Biochemist: The target is the FAD assembly factor SdhE from a Betaproteobacteria bacterium, numbered sequentially: MVTHTELNRMRWRCRRGMLENDLILTRFLDLRGEGITDQEVVALDRLLGLSDNELWDLLAGRQEPVDVAVKPLLDALRAI
The starting binder is an antibody Fv, each chain also numbered sequentially: VH: EVQLVESGGGLVQPGGSLRLSCAASEFNFSNYQMSWVRQAPGKGLEWVSVIGTLGQTDYADSVKGRFTISRDNSKNTLYLQMNSLRAEDTGVYYCARHKGQTIDYWGQGTLVTVSS VL: DIQMTQSPSSLSASVGDRVTITCQASQDIDNKLNWYQQKPGKAPKLLIFDATKLHTGVPSRFSASGSGTDFTFTISSLQPEDIATYYCHQSFDPPLTFGQGTRLEIK

Structure prediction before any mutation:
């Protein structure tokens, strides 16, 4: 569980400049709201460490993650 | 080239209201986050508010609850509704475009004076 | 909130001098630090983004470095047209705070 303030900061960090990624991440955060799990926050931080092109390749299904710990979050993002 | 033109500034008494507009042209307005940034006379820059491409907003604490940022993508226009104005709100208000998270272009500014 | 502290607050230098301005963030902001130039009566202009990258059309005498909390902005050889106030700005987390500014004058 995250606070409202923590969620808003995550929303800012997800608005990175590549529209396709930004829309998916924004929609995910809207659906989860303050109910985002700690495991999802950690996985999101790892995905946000990728370049926009690397993240898009994962979201579009063109590549699979090396780090299996992000897979549950990635599956949820791909379903959006 | 990117153009941002602010309007709506003027003289207003404390407790009053103003609505600022920023007309955007020469870029696809709906794809960019937009900010208002202000500058009191002889002072530094102060970020006021940002609006995302899907209408997400953030505000500086000094204006939260009094100011409302909004956009109309069909008119390529950014707005700032300013209510309950105070003397410390006096300054030049700049419309600013974000490329991603970075402000990359600014308008010329519009002056707001809050004085009895 | 992230506080941005610039040093010095004002500075006088001669044409051709190397000028250095520093900016310190109250917490780690990665590379989300930008530098702006504002000439009297004008709107600010972006010079440097993401801590080190020159914006299009910015002369190569401008450079910057740093990450985390400590950032440096340099003019390698000061020109008369560089008279301005310079601001650092963090775009890491809202509120998207500016430093207090550094006013640069020519001796």
């Amino acid at each position: 569980m995250v606070t409202h303030t923590e969620l808003n900061r995550m929303r800012w960090r997800c608005r990175r400049g590549m529209l396709e990624n930004d829309l998916i991440l924004t929609r995910f955060l809207d659906l989860r709201g303050e109910g985002i799990t700690d495991q999802e926050v950690v996985a999101l931080d790892r995905l946000l460490g990728l370049s926009d092109n690397e993240l898009w390749d994962l979201l579009a299904g063109r590549q699979e993650p090396v780090d299996v710990a992000v897979k549950p979050l990635l599956d949820a993002l791909r379903a959006i | 080239e990117v153009q941002l033109v602010e309007s709506g500034g003027g003289l207003v008494q404390p407790g009053g209201s103003l609505r600022l507009s920023c007309a955007a042209s020469e870029f696809n307005f709906s794809n960019y986050q937009m900010s208002w940034v202000r500058q009191a006379p002889g002072k530094g820059l102060e970020w006021v508010s940002v609006i995302g491409t899907l209408g997400q907003t953030d505000y500086a604490d000094s204006v939260k609850g009094r100011f409302t940022i909004s956009r109309d993508n069909s008119k390529n226009t950014l707005y700032l509704q300013m209510n309950s104005l105070r003397a410390e709100d006096t300054g030049v208000y700049y419309c600013a475009r974000h490329k991603g998270q970075t402000i990359d272009y600014w308008g010329q500014g519009t002056l707001v004076t809050v004085s009895s | 909130d992230i506080q941005m502290t610039q040093s010095p607050s004002s500075l006088s230098a001669s044409v051709g001098d190397r000028v250095t301005i520093t900016c310190q963030a109250s917490q780690d902001i990665d590379n989300k630090l930008n530098w702006y130039q504002q000439k009297p009566g004008k709107a600010p202009k972006l010079l440097i983004f993401d801590a080190t990258k020159l914006h299009t059309g910015v002369p190569s005498r401008f450079s910057a470095s740093g990450s985390g909390t400590d950032f440096t902005f340099t003019i390698s050889s000061l020109q008369p047209e560089d008279i301005a106030t310079y601001y650092c700005h963090q775009s890491f987390d809202p509120p998207l705070t500016f430093g207090q500014g550094t006013r640069l004058e020519i001796k």
Whether each change helps or hurts binding is a computed prediction, as are the structures, and no measurement has confirmed any of it. The first round makes two changes in CDR-L3, L:P94->D and L:L96->Q. Both old side chains pack on the target's W12. What happens?

Structural biologist: Predicted binding is much weaker, so the starting design remains the incumbent. The model finds no trustworthy placement for either new residue. A likely reason is that an acid and an amide replace two hydrophobic side chains that suit an aromatic tryptophan. The two changes come together, so their shares can't be separated.

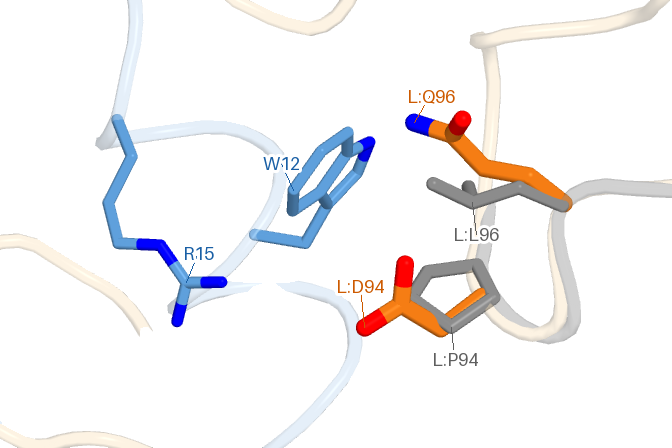
Close-up of L:P94->D and L:L96->Q laid onto the earlier pose, with the old side chains gray, the new ones orange and the target's W12 and R15 blue. Here and below, any dashes link polar atoms that lie close in one sampled model; the discussion ignores those that don't recur across predictions.

Biochemist: Next, three changes at once. H:T53->I is in CDR-H2, where T53 has no steady contact with the target. L:F92->Y and L:D93->S are in CDR-L3. F92 packs on the target's R13 and its backbone hydrogen-bonds to W12, while D93 packs on R9.

Structural biologist: This version is expected to be a stronger binder, and all three changes carry forward. H:I53 now packs on L19 and D22. L:Y92 packs on R9 and hydrogen-bonds to it, and its backbone bonds to R9 and W12. L:S93 only grazes R9 and W12. Perhaps the added hydrophobic contact and the tyrosine's hydroxyl both help, but this round can't say which change matters.

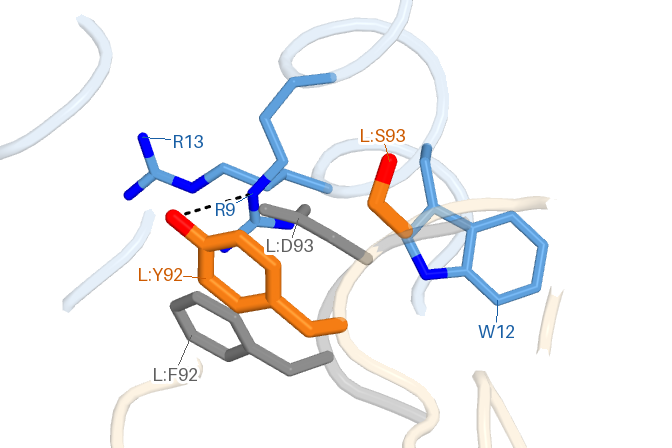
Close-up of L:F92->Y and L:D93->S, with the target's R9, W12 and R13.

Biochemist: Now a single change in CDR-L1, L:D30->M. In the incumbent, D30 makes only slight contact with the target's R9.

Structural biologist: Predicted affinity is about the same, and the incumbent keeps D30. M30 comes only marginally near R13, though L:Y92 now also packs on R13 and L:S93 on R9. An aspartate that hardly meets R9 probably contributes little, so there is little to lose.

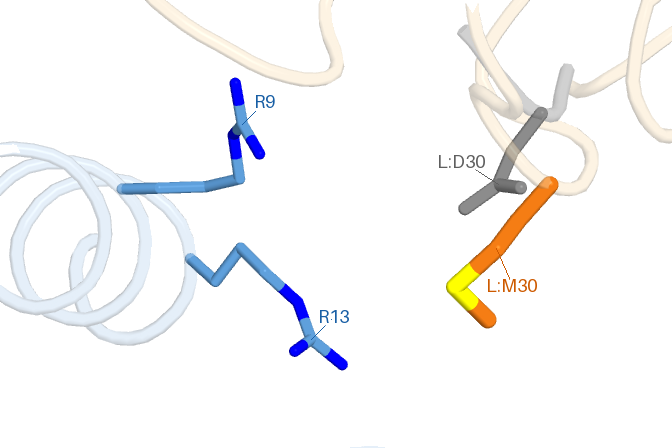
Close-up of L:D30->M, with the target's R9 and R13.

Biochemist: The next round combines H:Q56->Y in CDR-H2 with L:S91->M and L:Y92->W in CDR-L3. Q56 packs on the target's R15. The backbone of S91 hydrogen-bonds to W12, and Y92 has the R9 and W12 contacts you just described.

Structural biologist: The trio is predicted to weaken binding greatly, and none of it is kept. The model doesn't settle on a reliable position for any of the three new residues. All are bulkier than what they replace, so crowding is a plausible cause, but it can't be pinned on one of them.

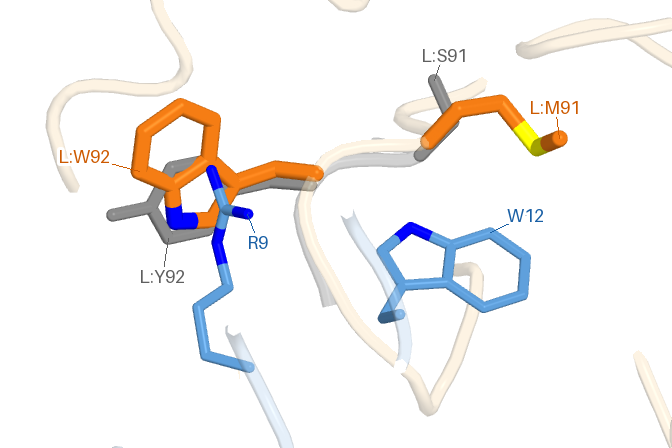
Close-up of L:Y92->W and L:S91->M, with the target's R9 and W12.

Biochemist: What about H:D58->S alone, in CDR-H2? D58 forms a salt bridge with the target's R15.

Structural biologist: It is expected to reduce affinity, so D58 stays. S58 has no steady contact with the target. Serine is polar but uncharged, so it can't replace the salt bridge, which is probably what is missed.

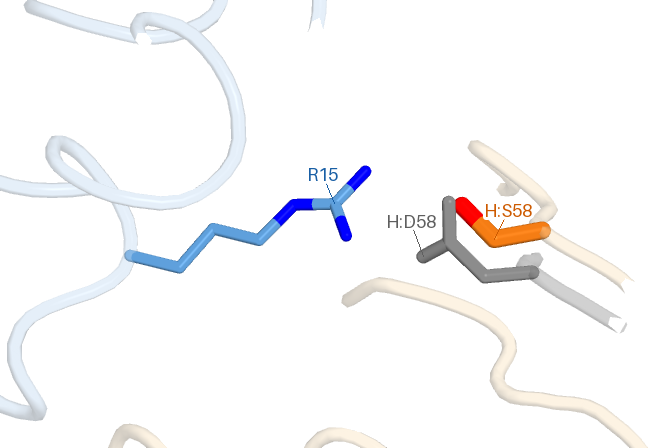
Close-up of H:D58->S, with the target's R15.

Biochemist: The same position changes again, H:D58->Y, this time with H:G100->P in CDR-H3. G100 lies near the target's R15 and R16 with almost no contact.

Structural biologist: Predicted binding is far weaker, and the incumbent is unchanged. Yet the new residues do find contacts. Y58 packs on W12 and R15 and hydrogen-bonds to the backbone of N8, and P100 packs on R16. Losing the acid opposite R15 may outweigh those gains, although proline's part remains unknown.

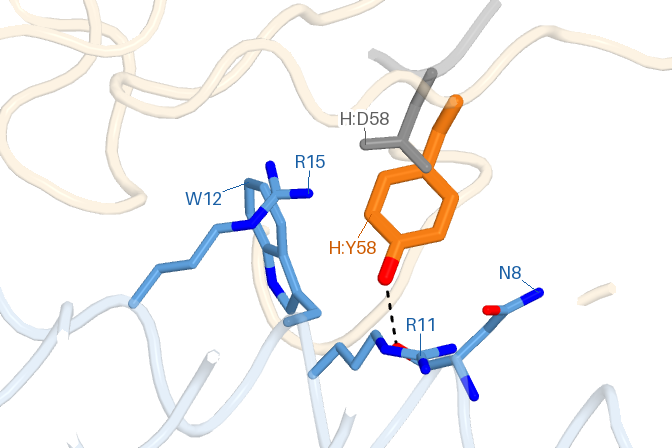
Close-up of H:D58->Y, with the target's N8, R11, W12 and R15.

Biochemist: Back to CDR-L1, with L:D30->E and L:K32->E together. D30 barely meets the target's R9, and K32 has no steady contact.

Structural biologist: The pair is predicted to strengthen binding, and both glutamates join the incumbent. E30 forms a salt bridge with R9, while E32 only brushes it. Glutamate is one carbon longer than aspartate, which may let the acid reach the arginine. Removing a positive charge at position 32 could also help, and the round doesn't separate the two.

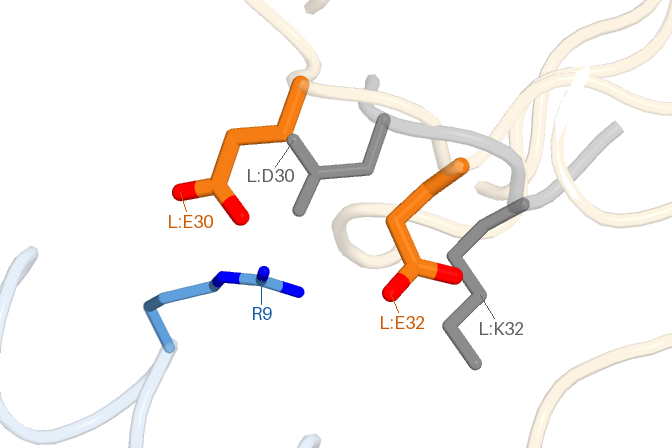
Close-up of L:D30->E and L:K32->E, with the target's R9.

Biochemist: Next come H:L54->G in CDR-H2 and L:S93->D in CDR-L3. L54 packs on the target's D22, L23 and T26, and S93 has slight contact with W12.

Structural biologist: Affinity is predicted to be much lower, so both old residues stay. G54 has no steady contact, D93 packs on R9, and H:Q56 gains a hydrogen bond to T26. Meanwhile L:E30 loses its salt bridge with R9, and H:I53 no longer packs on D22. Glycine has no side chain to replace leucine's hydrophobic contact, a probable part of the loss.

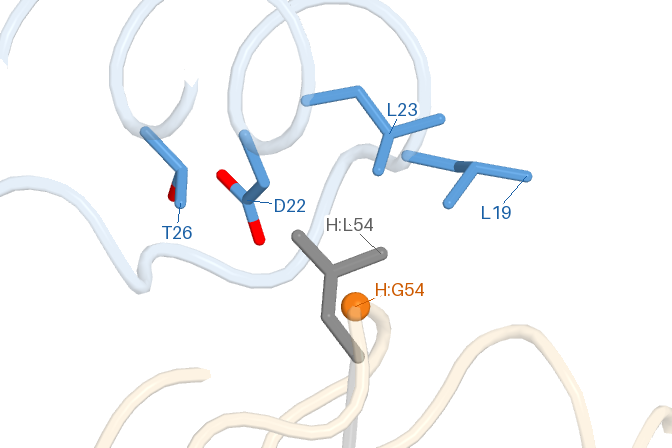
Close-up of H:L54->G, with the target's L19, D22, L23 and T26.

Biochemist: Then H:N31->K in CDR-H1 with L:E30->W in CDR-L1. N31 just reaches the target's G17, and E30 holds the salt bridge with R9.

Structural biologist: This is expected to be a far weaker binder, and the incumbent stands. Neither new residue has a steady contact. H:I53 also stops packing on G17 and D22, though H:V50 now packs on W12 and L:Y92 hydrogen-bonds to R9. Tryptophan has no negative charge to offer R9, which may account for some of the drop.

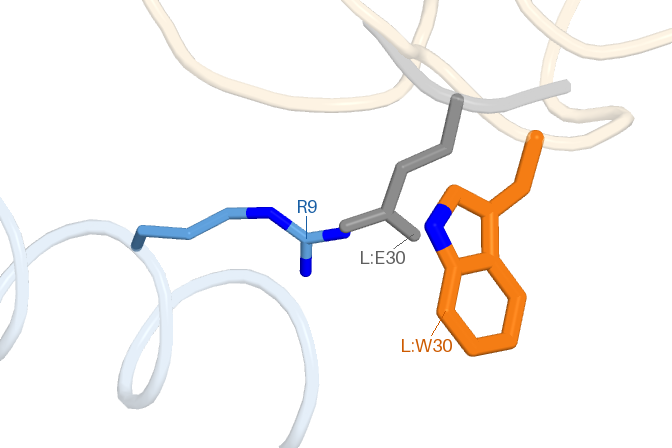
Close-up of L:E30->W, with the target's R9.

Biochemist: Position 100 of CDR-H3 returns, alone, as H:G100->R. The glycine hardly touches the target's R15 and R16, and an arginine would add positive charge beside them.

Structural biologist: Predicted binding is stronger, and R100 enters the incumbent. It does sit close to the like-charged R16 and packs on it, but it also forms a salt bridge with D52. That bridge plausibly outweighs the repulsion. H:I53 gives up its packing on L19.

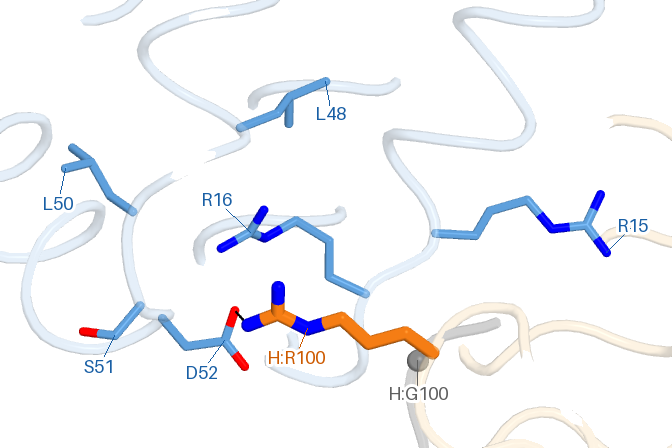
Close-up of H:G100->R, with the target's R15, R16, L48, L50, S51 and D52.

Biochemist: In CDR-L3, L:S93->G removes a small side chain that has only marginal contact with the target's W12.

Structural biologist: There is essentially no predicted change, and S93 is kept. G93 has the same marginal contact with W12, so the serine side chain probably adds little here.

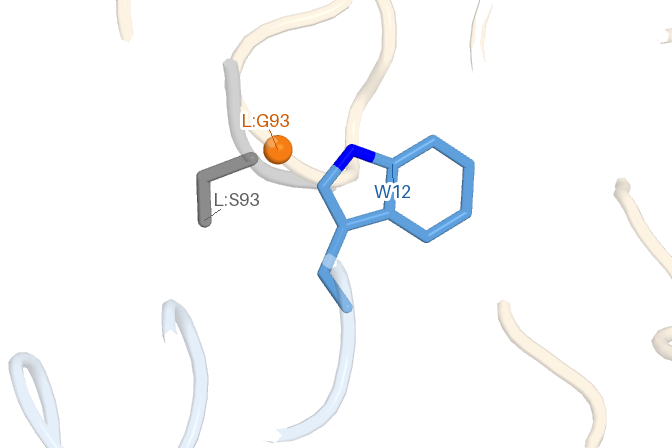
Close-up of L:S93->G, with the target's W12.

Biochemist: And H:L54->I in CDR-H2? The leucine packs on the target's D22, L23 and T26.

Structural biologist: Predicted affinity is level with the incumbent, which keeps leucine. I54 packs on the same three residues. The two side chains are equal in size and similarly hydrophobic, which fits the result.

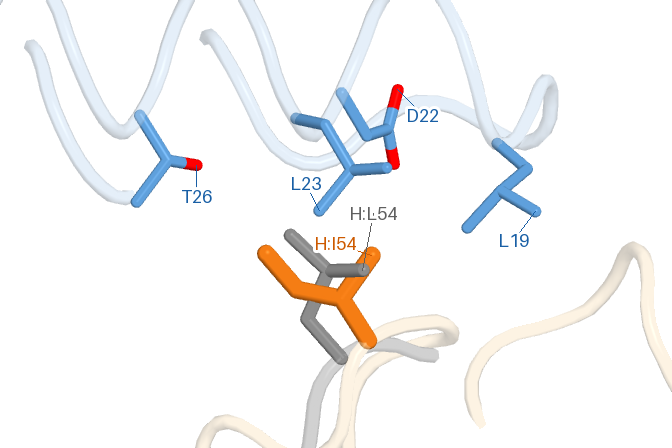
Close-up of H:L54->I, with the target's L19, D22, L23 and T26.

Biochemist: The next round puts back two original residues, H:I53->T in CDR-H2 and H:R100->G in CDR-H3. I53 packs on the target's G17 and D22. R100 packs on R16 and bridges to D52.

Structural biologist: Together they are predicted to weaken binding greatly, so I53 and R100 remain. T53 gains a hydrogen bond to D22, while G100 falls back to slight contact with R15 and R16. The lost salt bridge with D52 is a likely contributor, as arginine at 100 helped by itself. What the isoleucine adds is still not isolated.

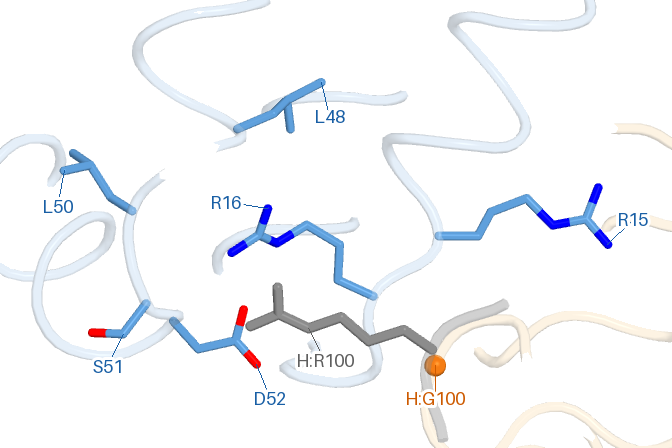
Close-up of H:R100->G, with the target's R15, R16, L48, L50, S51 and D52.

Biochemist: Three changes now: H:Q33->L in CDR-H1, H:Q101->N in CDR-H3 and L:Y92->F in CDR-L3. Q33 packs on the target's W12 and R15 and hydrogen-bonds to R15's side chain and backbone. Q101 packs on W12 and bonds to the backbones of W12 and R15. Y92 packs on R9, with a backbone bond to it.

Structural biologist: Predicted binding is far weaker, and all three old residues stay. The packing largely survives: L33 on W12 and R15, N101 on W12, F92 on R9. F92's backbone even bonds to both R9 and W12. What disappears is the hydrogen bonding from the side chains at 33 and 101, so those polar links probably matter, though their shares are unknown.

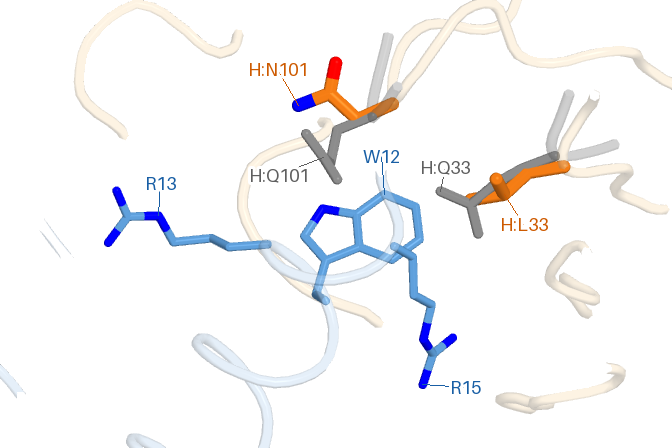
Close-up of H:Q33->L, H:Q101->N and L:Y92->F, with the target's W12, R13 and R15.

Biochemist: L:T52->N is in CDR-L2, where the threonine has no steady contact with the target.

Structural biologist: Predicted binding is practically unchanged, and T52 stays. N52 has no steady contact either. One polar residue replaces another away from the interface, so a neutral result is unsurprising.

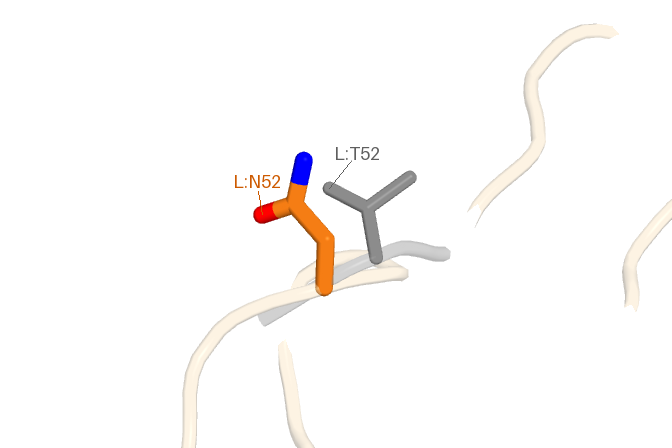
Close-up of L:T52->N, with no target residue close enough to be drawn.

Biochemist: Now H:Q56->K in CDR-H2 with H:Q101->L in CDR-H3. Q56 packs on the target's R15, and Q101 has the W12 packing and backbone hydrogen bonds already described.

Structural biologist: The pair is expected to reduce affinity severely, and the incumbent holds. K56 still packs on R15, with a backbone hydrogen bond, but brings a like charge close to it. L101 keeps the packing on W12 and loses the hydrogen bonds. H:I53 regains L19, while H:Q33 no longer packs on W12. Charge repulsion and the missing hydrogen bonds are both reasonable suspects.

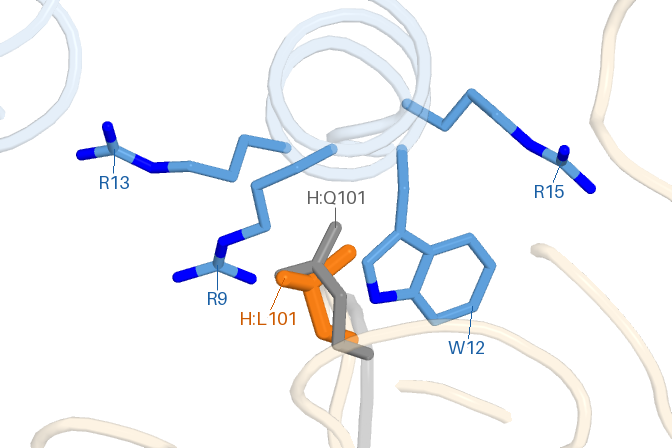
Close-up of H:Q101->L, with the target's R9, W12, R13 and R15.

Biochemist: Which design is the overall best, then?

Structural biologist: It is the incumbent that took on H:G100->R. It also carries H:T53->I, L:D30->E, L:K32->E, L:F92->Y and L:D93->S, and its predicted binding is far stronger than the starting design's. Its sequence is: VH: EVQLVESGGGLVQPGGSLRLSCAASEFNFSNYQMSWVRQAPGKGLEWVSVIGILGQTDYADSVKGRFTISRDNSKNTLYLQMNSLRAEDTGVYYCARHKRQTIDYWGQGTLVTVSS VL: DIQMTQSPSSLSASVGDRVTITCQASQDIENELNWYQQKPGKAPKLLIFDATKLHTGVPSRFSASGSGTDFTFTISSLQPEDIATYYCHQSYSPPLTFGQGTRLEIK

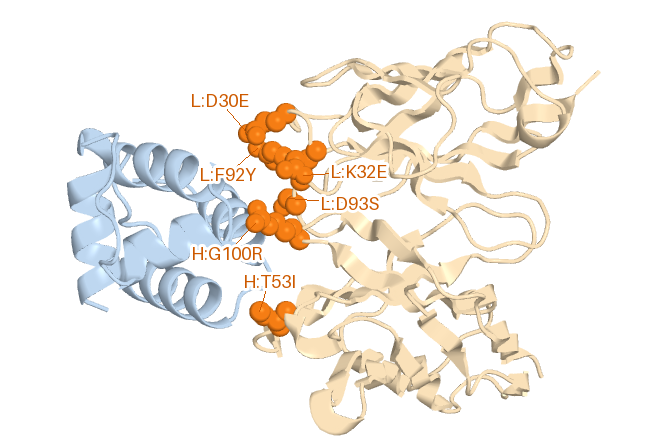
The whole final complex, with the target pale blue, the binder pale orange and the side chains that differ from the start shown as orange spheres.

Biochemist: What does this target want from a binder?

Structural biologist: The predictions favor acids facing its arginines. H:D58 opposite R15 has the clearest support, since serine alone weakens predicted binding. At L:30, glutamate reaches R9 where aspartate barely does, though it arrived together with L:K32->E. Positive charge near R15 and R16 looks risky unless it finds an acid, as H:R100 does with D52, and that arginine helps on its own.

Around W12, the predictions favor hydrophobic L:P94 and L:L96, alongside glutamines at H:33 and H:101 that pack and also hydrogen-bond. These positions were changed only in combination, so their individual weights are uncertain. The same doubt covers H:I53, H:Q56, L:S91 and L:Y92, though no replacement tried at them in the improved designs came out ahead.

At H:54, leucine and isoleucine serve equally well beside D22, L23 and T26, while glycine is best avoided, with the caution that it was tried only in a pair. L:S93 tolerates glycine and L:T52 tolerates asparagine, so neither side chain seems to carry much of the interface.